# Edits to a nanobody directed at a PPPDE putative peptidase domain-containing protein

Target, a PPPDE putative peptidase domain-containing protein from Pentapetalae: MAQEGQKVSLHVYDLSQGLARQISSSFRGKPIEGVWHTGVVVYGNEYYFGGGVQLTPVGTAPYGTPLEVIDLGVTKVQKDEFESYLKKISPRYTQETYNIMKHNCNHFSNEVVQFLVGTTIPEYILNLPNEVANSPLAPFMMPLINNLEGTLREGGVPQVLQFLAPTGSSCSKGQPPESKTLQPVVDPQGNTRSVVQEEIAKEFAAIRAEGTIGPSEAATLAIKNVMQRYDFSNTT

Starting nanobody (VHH): QLQLVESGGGLVQAGGSMRLSCAASGTILYYIMGWHRQAPGKQRELVAKIARDNTNYDDSVKGRFTISRDNTKNTVYLQMNSLKVEDTAVYYCAATELGNPDFTYWGQGTQVTVSS

Co-folded model of the target and the binder:
């Protein structure tokens, strides 16, 4: 049988649901247009990396509606050959190997696209970690990015509200919270990430309690208010 | 460990043609395959690469050189036409795993000399 080509598409999701652009456009520099997740669509299925290699019927991925669907061309690779290849590479794409900066869902998508059609996914998707790391907002974004990594590593679906959940670990004997010591220090494993996230969660709850705006807008405002408190203003 | 062995180099007159071959020790389906060259006193540079059916060429050889592969023989070819003296170099076959930006497997090289 002559093997007909199969269309290959890339589904692009914004895990921030527009929040990254909305916040970053309030500050100087190039806006962060989104926080990208991708899935490769071929043979009527969507294939992606999150909690290991995942396969779902097209249109059923848990990340909502794609922001963009990119035509990547046509493959003559048969489904069984592709799935055999996925089995071969799966040991490199596990919960333990997931790294949001260096080995994430988009790196998986890029490898799979190279296998199927010999091209790459768009560079702006692969370059996002570098854009975040080089942004003047990086000290405040990295704690949020690291929480996102934990969710994605386990195959969960991050929501902006999940990033704002208060830490549930304080079972101290009703002591009032310690007064904030505001020293914005960039630390890959440090306390600044916990402090910033907790402040955002408190601010979000206060805005939501007013009941005047929806959850997405409240999250945006909460993040902006907290970031402004650290004197993180971009004067231009 | 993928091993690569080049062949087909030698002496050719300017305007002539030559075909280089690179035999791989295993399947090449899972690799980006490429040809690099190093002229005397110069840095090694990418000439052409292929992944699946997608090919890319350095501007200096576009239209004159063609990279191809035969997956049943695990062999990659570089057809070089309209050769110039400036094409004189050691030509290396290279490979890397899909998703890897840098070539990690290298052949021993084969000399191509274009005489005027």

The site comprised helical target residues around Y85–K88 and E111–V117, with the adjoining loop at G118 and T119. In the starting binder, Y30 (CDR1) and L98 (CDR3) lay against target Y85 and F115, while A51, R52 and N54 (CDR2) covered the helix end and loop. Binder R52 hydrogen-bonded to the target F115 backbone, and the backbone of binder G99 (CDR3) to target Q114.

Numbering is sequential along each chain and follows no antibody scheme. All structures and outcomes were computed, not measured. Each candidate was built from and compared with the incumbent, the best design at that point.

## Candidate 1: L29S and P101D

With L29S and P101D in place, the target was predicted to be engaged better, and this candidate became the incumbent. In CDR1, L29 had grazed target E81, and S29 grazed F115 as well. CDR3 position 101 made no stable contact in either form, but binder I32 gained one with target Q114. Either edit may have helped the loops settle.

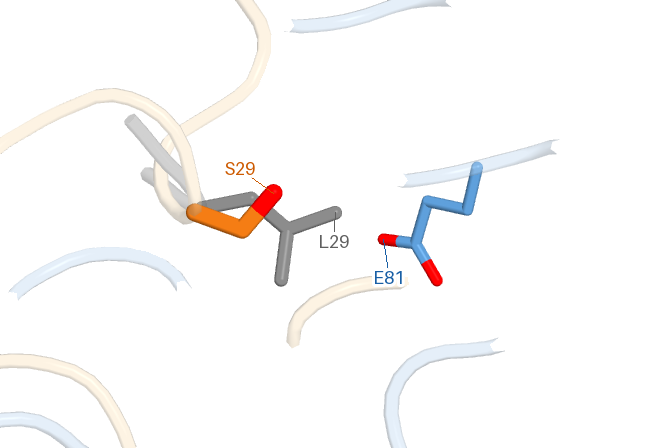
L29S near target E81, with the old side chain in gray, the new in orange and the target in blue. In every panel, a dashed line is a polar contact in that particular model; the text counts only contacts that most of the models share.

## Candidate 2: Y30W and R52W

According to the prediction, the Y30W/R52W variant bound far worse, and it was discarded. Binder Y30 had rested against target Y85, K88 and F115, and R52 against target V117 and G118. The variant could not be placed reliably. Tryptophan may have crowded the first site or failed to reproduce arginine's hydrogen bond at the second.

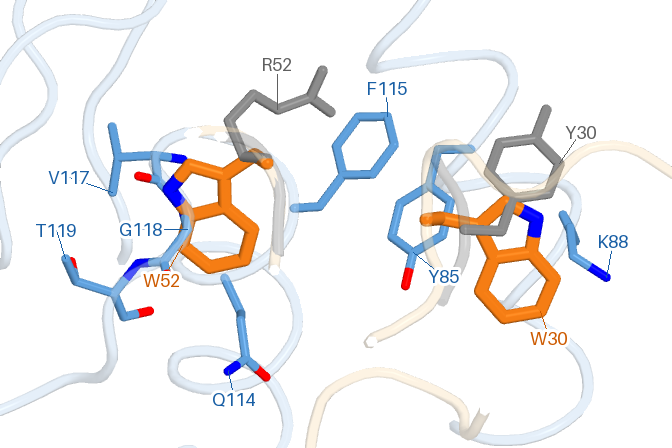
R52W and Y30W overlaid on the incumbent's pose, near target Y85, K88, F115 and V117.

## Candidate 3: T96V, N100G and F103W

The T96V/N100G/F103W variant was dropped, as its predicted binding was far worse. None of these CDR3 positions contacted the target consistently, before or after. Nevertheless, binder I32, R52 and L98 lost contact with target Q114, G118 and Y85, respectively, suggesting an indirect effect through loop shape.

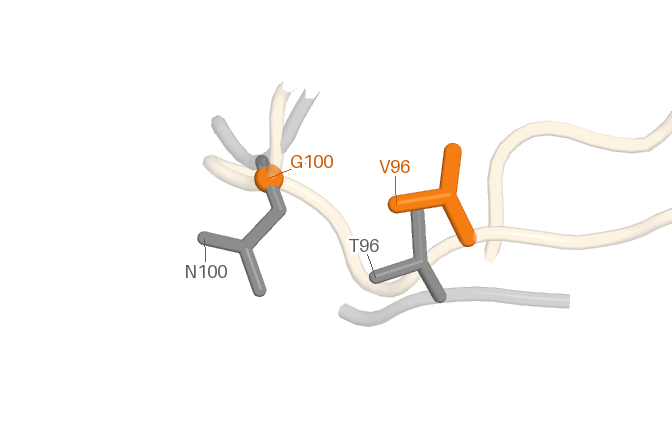
N100G and T96V, with no target residue close enough to draw.

## Candidate 4: S29Y, I32H and R52W

Swapped into the incumbent, S29Y, I32H and R52W severely impaired modelled binding and were rejected. No dependable pose emerged. The edits added bulk near target E81, put a polar ring where isoleucine had met target Q114, and removed the arginine bonded to target F115. Any of these could have been responsible.

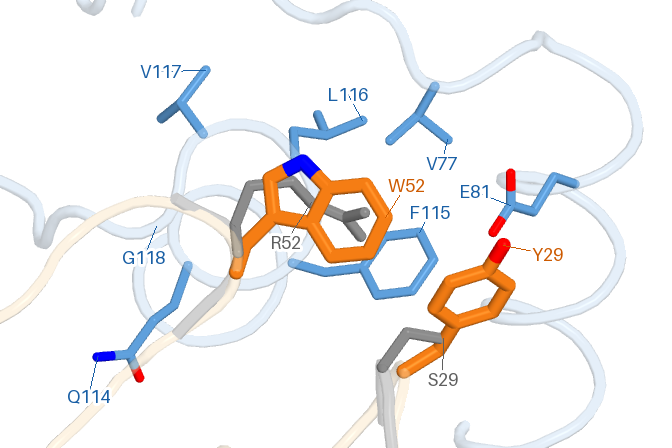
R52W and S29Y overlaid on the incumbent's pose, near target V77, E81 and F115.

## Candidate 5: A51L and G99L

Carrying A51L and G99L, the binder was predicted to bind far worse and was set aside. Its placement became uncertain. Binder A51 had sat against target G118, and G99 had bonded to target Q114. Such small residues permit a close backbone approach, which leucine may have obstructed.

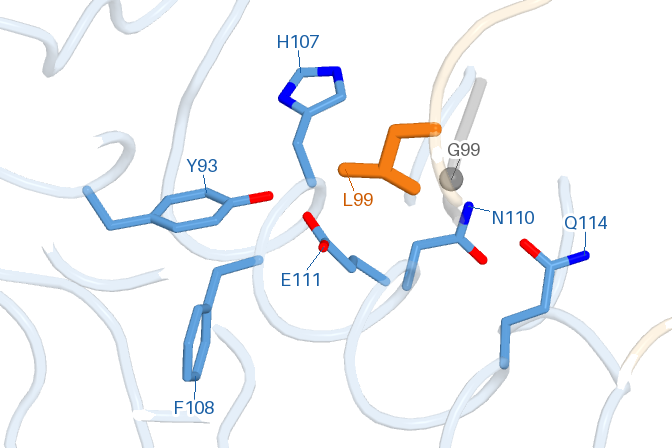
G99L overlaid on the incumbent's pose, near target N110, E111 and Q114.

## Candidate 6: A51V, N56E and L98T

With A51V, N56E and L98T in place, predicted engagement improved, and all three were carried forward. In CDR2, V51 kept the contact with target G118 and also reached Q114, while position 56 remained without a stable partner.

Binder L98 had offered only nonpolar contact to target Y85, Q114 and F115. T98 stayed against Q114 and F115, met E111, and hydrogen-bonded to Y85 and the E111 backbone. Threonine, with a hydroxyl beside a methyl group, plausibly suited this partly polar patch. Binder R52 also gained packing against target F115 and L116, and binder E97 against target R92.

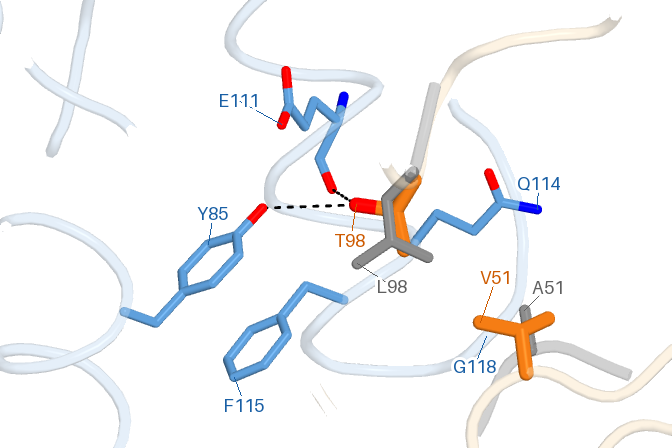
L98T and A51V with target Y85, E111, Q114, F115 and G118.

## Candidate 7: N54F and G99P

According to the prediction, the N54F/G99P variant bound worse, and the incumbent stood. Binder F54 lay along target L116–G118 but lacked asparagine's hydrogen bond to the G118 backbone. Binder P99, which has no amide hydrogen, touched target E111 and Q114 without glycine's bond to Q114.

The pose shifted. Binder T98 gained a hydrogen bond to target E111, and binder N100 one to the target H107 backbone, while binder I32, V51 and R52 lost packing. The new interactions apparently did not compensate.

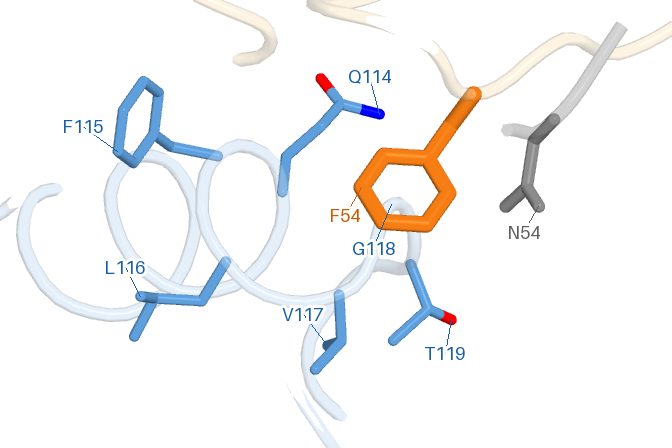
N54F with target L116, V117, G118 and T119.

## Candidate 8: R52I and G99A

The R52I/G99A variant was dropped for far weaker computed binding. It had no reliable pose. Isoleucine cannot supply arginine's side-chain hydrogen bond to target F115, and alanine may have disfavored the backbone geometry that glycine presented to target Q114.

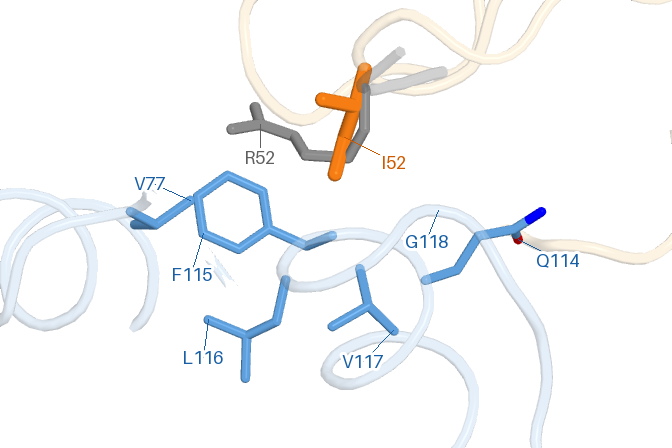
R52I overlaid on the incumbent's pose, near target V77 and F115–G118.

## Candidate 9: T96V and T104S

Swapped into the incumbent, T96V and T104S boosted predicted binding and were retained. Neither CDR3 position touched the target steadily in either form, and binder T98 lost its packing against target E111, so the contacts did not explain the gain. T96V had also appeared in candidate 3, suggesting that the loss there arose from its companion edits or the different background.

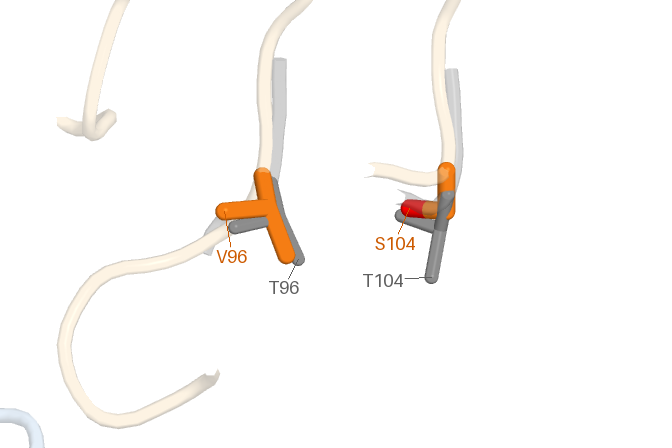
T96V and T104S, with no target residue near enough to show.

## Candidate 10: S29R and G99H

Carrying S29R and G99H, the binder was expected to bind far worse and was rejected. Its position on the target was unresolved. Binder S29 had only brushed target E81 and F115, whereas G99 had bonded to target Q114. Histidine was therefore the likelier cause, although it was not tested alone.

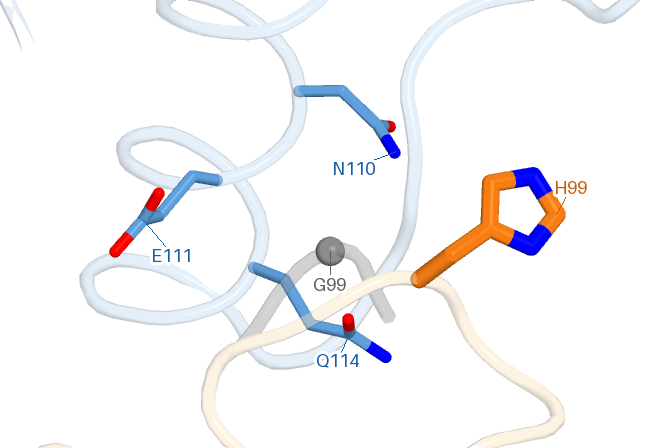
G99H overlaid on the incumbent's pose, near target N110, E111 and Q114.

## Candidate 11: V51I and N54I

With V51I and N54I in place, modelled engagement was far worse, and neither was kept. No clear binding mode remained. Both original residues had adjoined target G118. I51 may have overfilled that space, and I54 lacked the amide group suited to bonding with the target backbone.

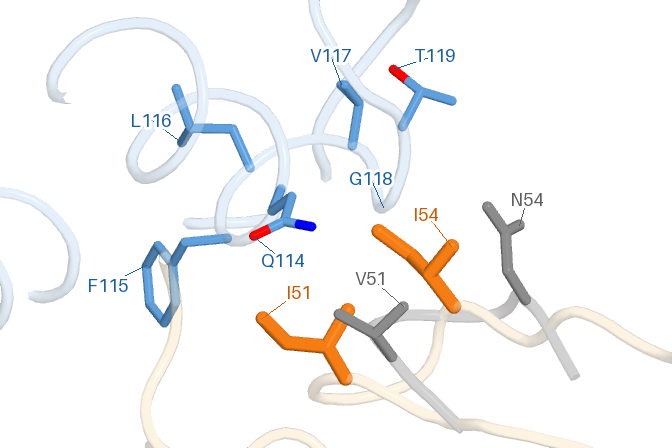
N54I and V51I with target Q114, V117, G118 and T119.

## Candidate 12: Y30V and R52V

According to the prediction, the Y30V/R52V variant bound far worse, and it was discarded. It could not be positioned with confidence. Valine was probably too short to replace tyrosine across target Y85, K88 and F115, or arginine along target F115–G118.

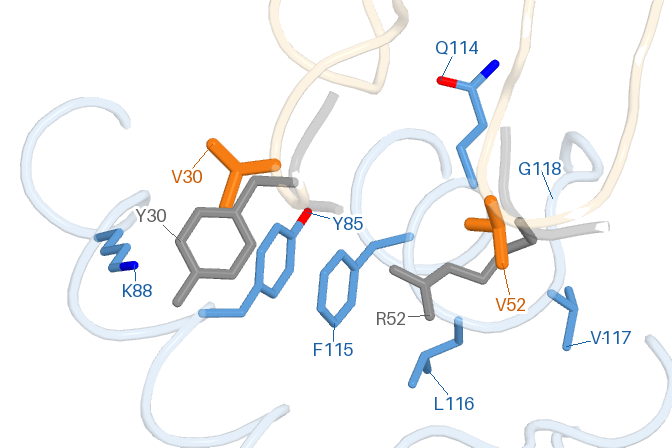
R52V and Y30V with target Y85, K88 and F115–G118.

## Candidate 13: Y30F, Y31N and R52H

The Y30F/Y31N/R52H variant was dropped, with far poorer predicted binding. Its pose was uncertain. In CDR1, F30 kept the ring but lost the hydroxyl, and N31 replaced a tyrosine that had skimmed target K88. H52 may have lacked the reach to bond with target F115, but these effects could not be separated.

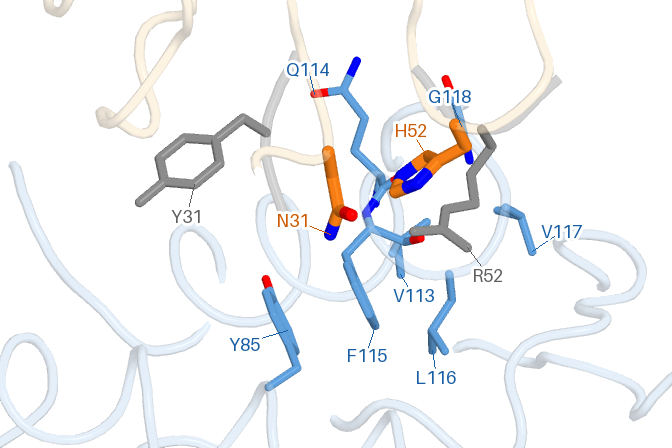
R52H and Y31N overlaid on the incumbent's pose, near target Y85 and Q114–G118.

## Candidate 14: Y30Q, T98L and N100R

Introduced into the incumbent, Y30Q, T98L and N100R greatly impaired computed binding and were rejected. Binder Q30 still met target Y85 and F115 and now hydrogen-bonded to K88. Binder L98 lost threonine's bonds to target Y85 and E111, and R100 lost asparagine's marginal contact with target Q114. Binder I32, V51 and R52 also lost packing. The new bond apparently could not offset these losses.

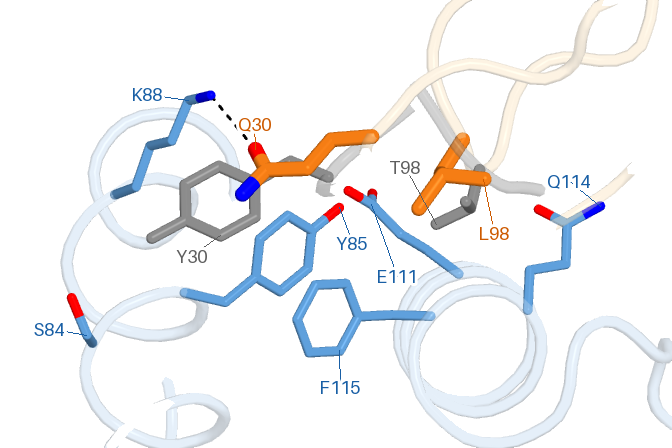
T98L and Y30Q with target Y85, K88, E111 and F115.

## Candidate 15: V51A and T98L

Carrying the reversions V51A and T98L, the binder was predicted to bind worse and was not retained. A51 no longer reached target Q114, L98 lacked the bonds to target Y85 and E111, and binder I32 and R52 lost packing, although binder N54 gained contact with target T119. Because binder E56 remained, the result supported a benefit from V51, T98 or both.

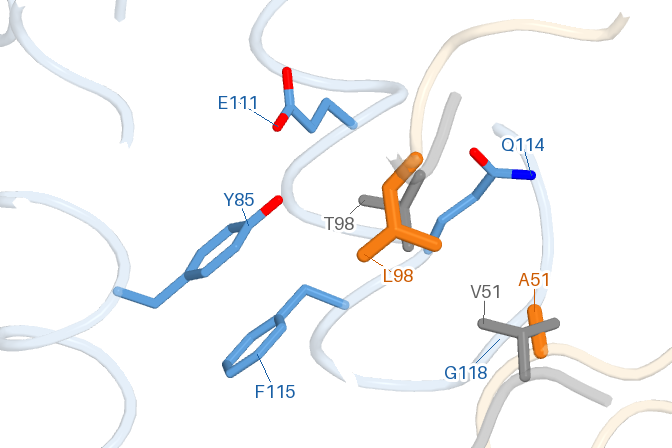
T98L and V51A with target Y85, E111, Q114 and G118.

## Candidate 16: Y31R and V51S

With Y31R and V51S in place, predicted engagement was far worse, and the incumbent stood. No trustworthy pose was found. Binder R31 may have been repelled by target K88, while S51 gave up the nonpolar surface that had met target Q114 and G118.

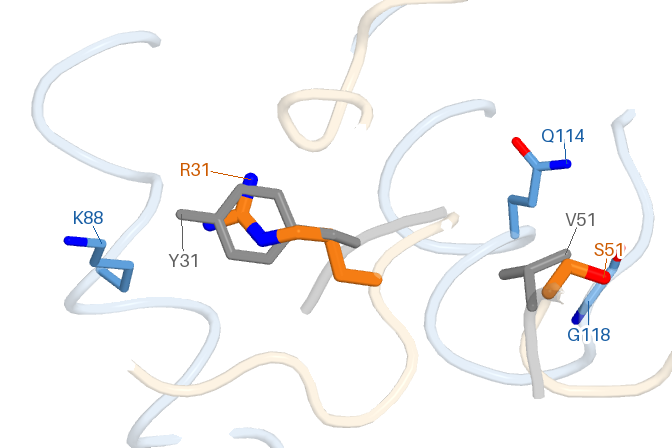
Y31R and V51S overlaid on the incumbent's pose, near target K88, Q114 and G118.

## Candidate 17: T98P and D101S

According to the prediction, the T98P/D101S variant bound far worse, and it was discarded. It could not be placed reliably. Binder D101 had lacked a stable target partner, so the likelier cause was proline, which removed the hydroxyl suited to target Y85 and E111 and may have distorted CDR3.

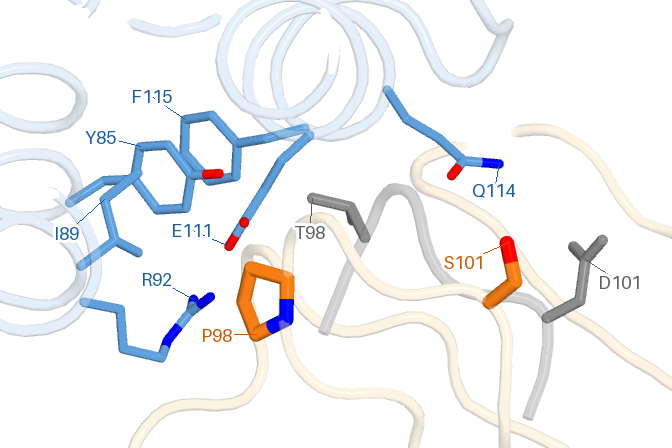
T98P and D101S overlaid on the incumbent's pose, near target Y85, E111, Q114 and F115.

## Final design: L29S, A51V, N56E, T96V, L98T, P101D and T104S

Candidate 9 was the best overall. It had a confidently modelled interface and was predicted to bind far better than the starting nanobody.

Final sequence: QLQLVESGGGLVQAGGSMRLSCAASGTISYYIMGWHRQAPGKQRELVAKIVRDNTEYDDSVKGRFTISRDNTKNTVYLQMNSLKVEDTAVYYCAAVETGNDDFSYWGQGTQVTVSS

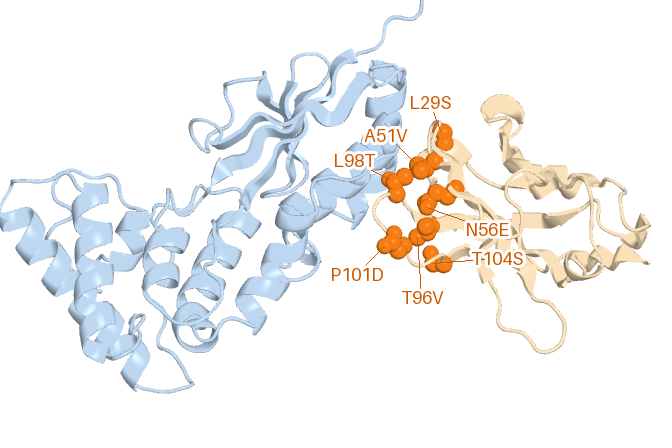
The final complex, with the target in pale blue, the binder in pale orange and side chains that differ from the start as orange spheres.

The predictions favored a binder that combined packing around target Y85, Q114 and F115 with hydrogen bonds to the target backbone. In CDR1, this meant tyrosine at 30 against the aromatic patch and nonpolar I32 beside target Q114. In CDR2, it meant a compact nonpolar valine at 51, a long hydrogen-bond donor, arginine, at 52, and asparagine at 54 for the target G118 backbone. In CDR3, it meant threonine's hydroxyl at 98 and glycine at 99.

Every candidate that replaced binder Y30, R52, N54 or G99 was predicted to bind worse, as was each with leucine, isoleucine or serine at 51. No edit was tested alone, so these preferences remain inferences. Overall, the predictions argued against adding bulk at close approaches, trading hydrogen-bonding side chains for hydrophobic ones, and assuming that CDR3 residues outside the interface can be changed freely.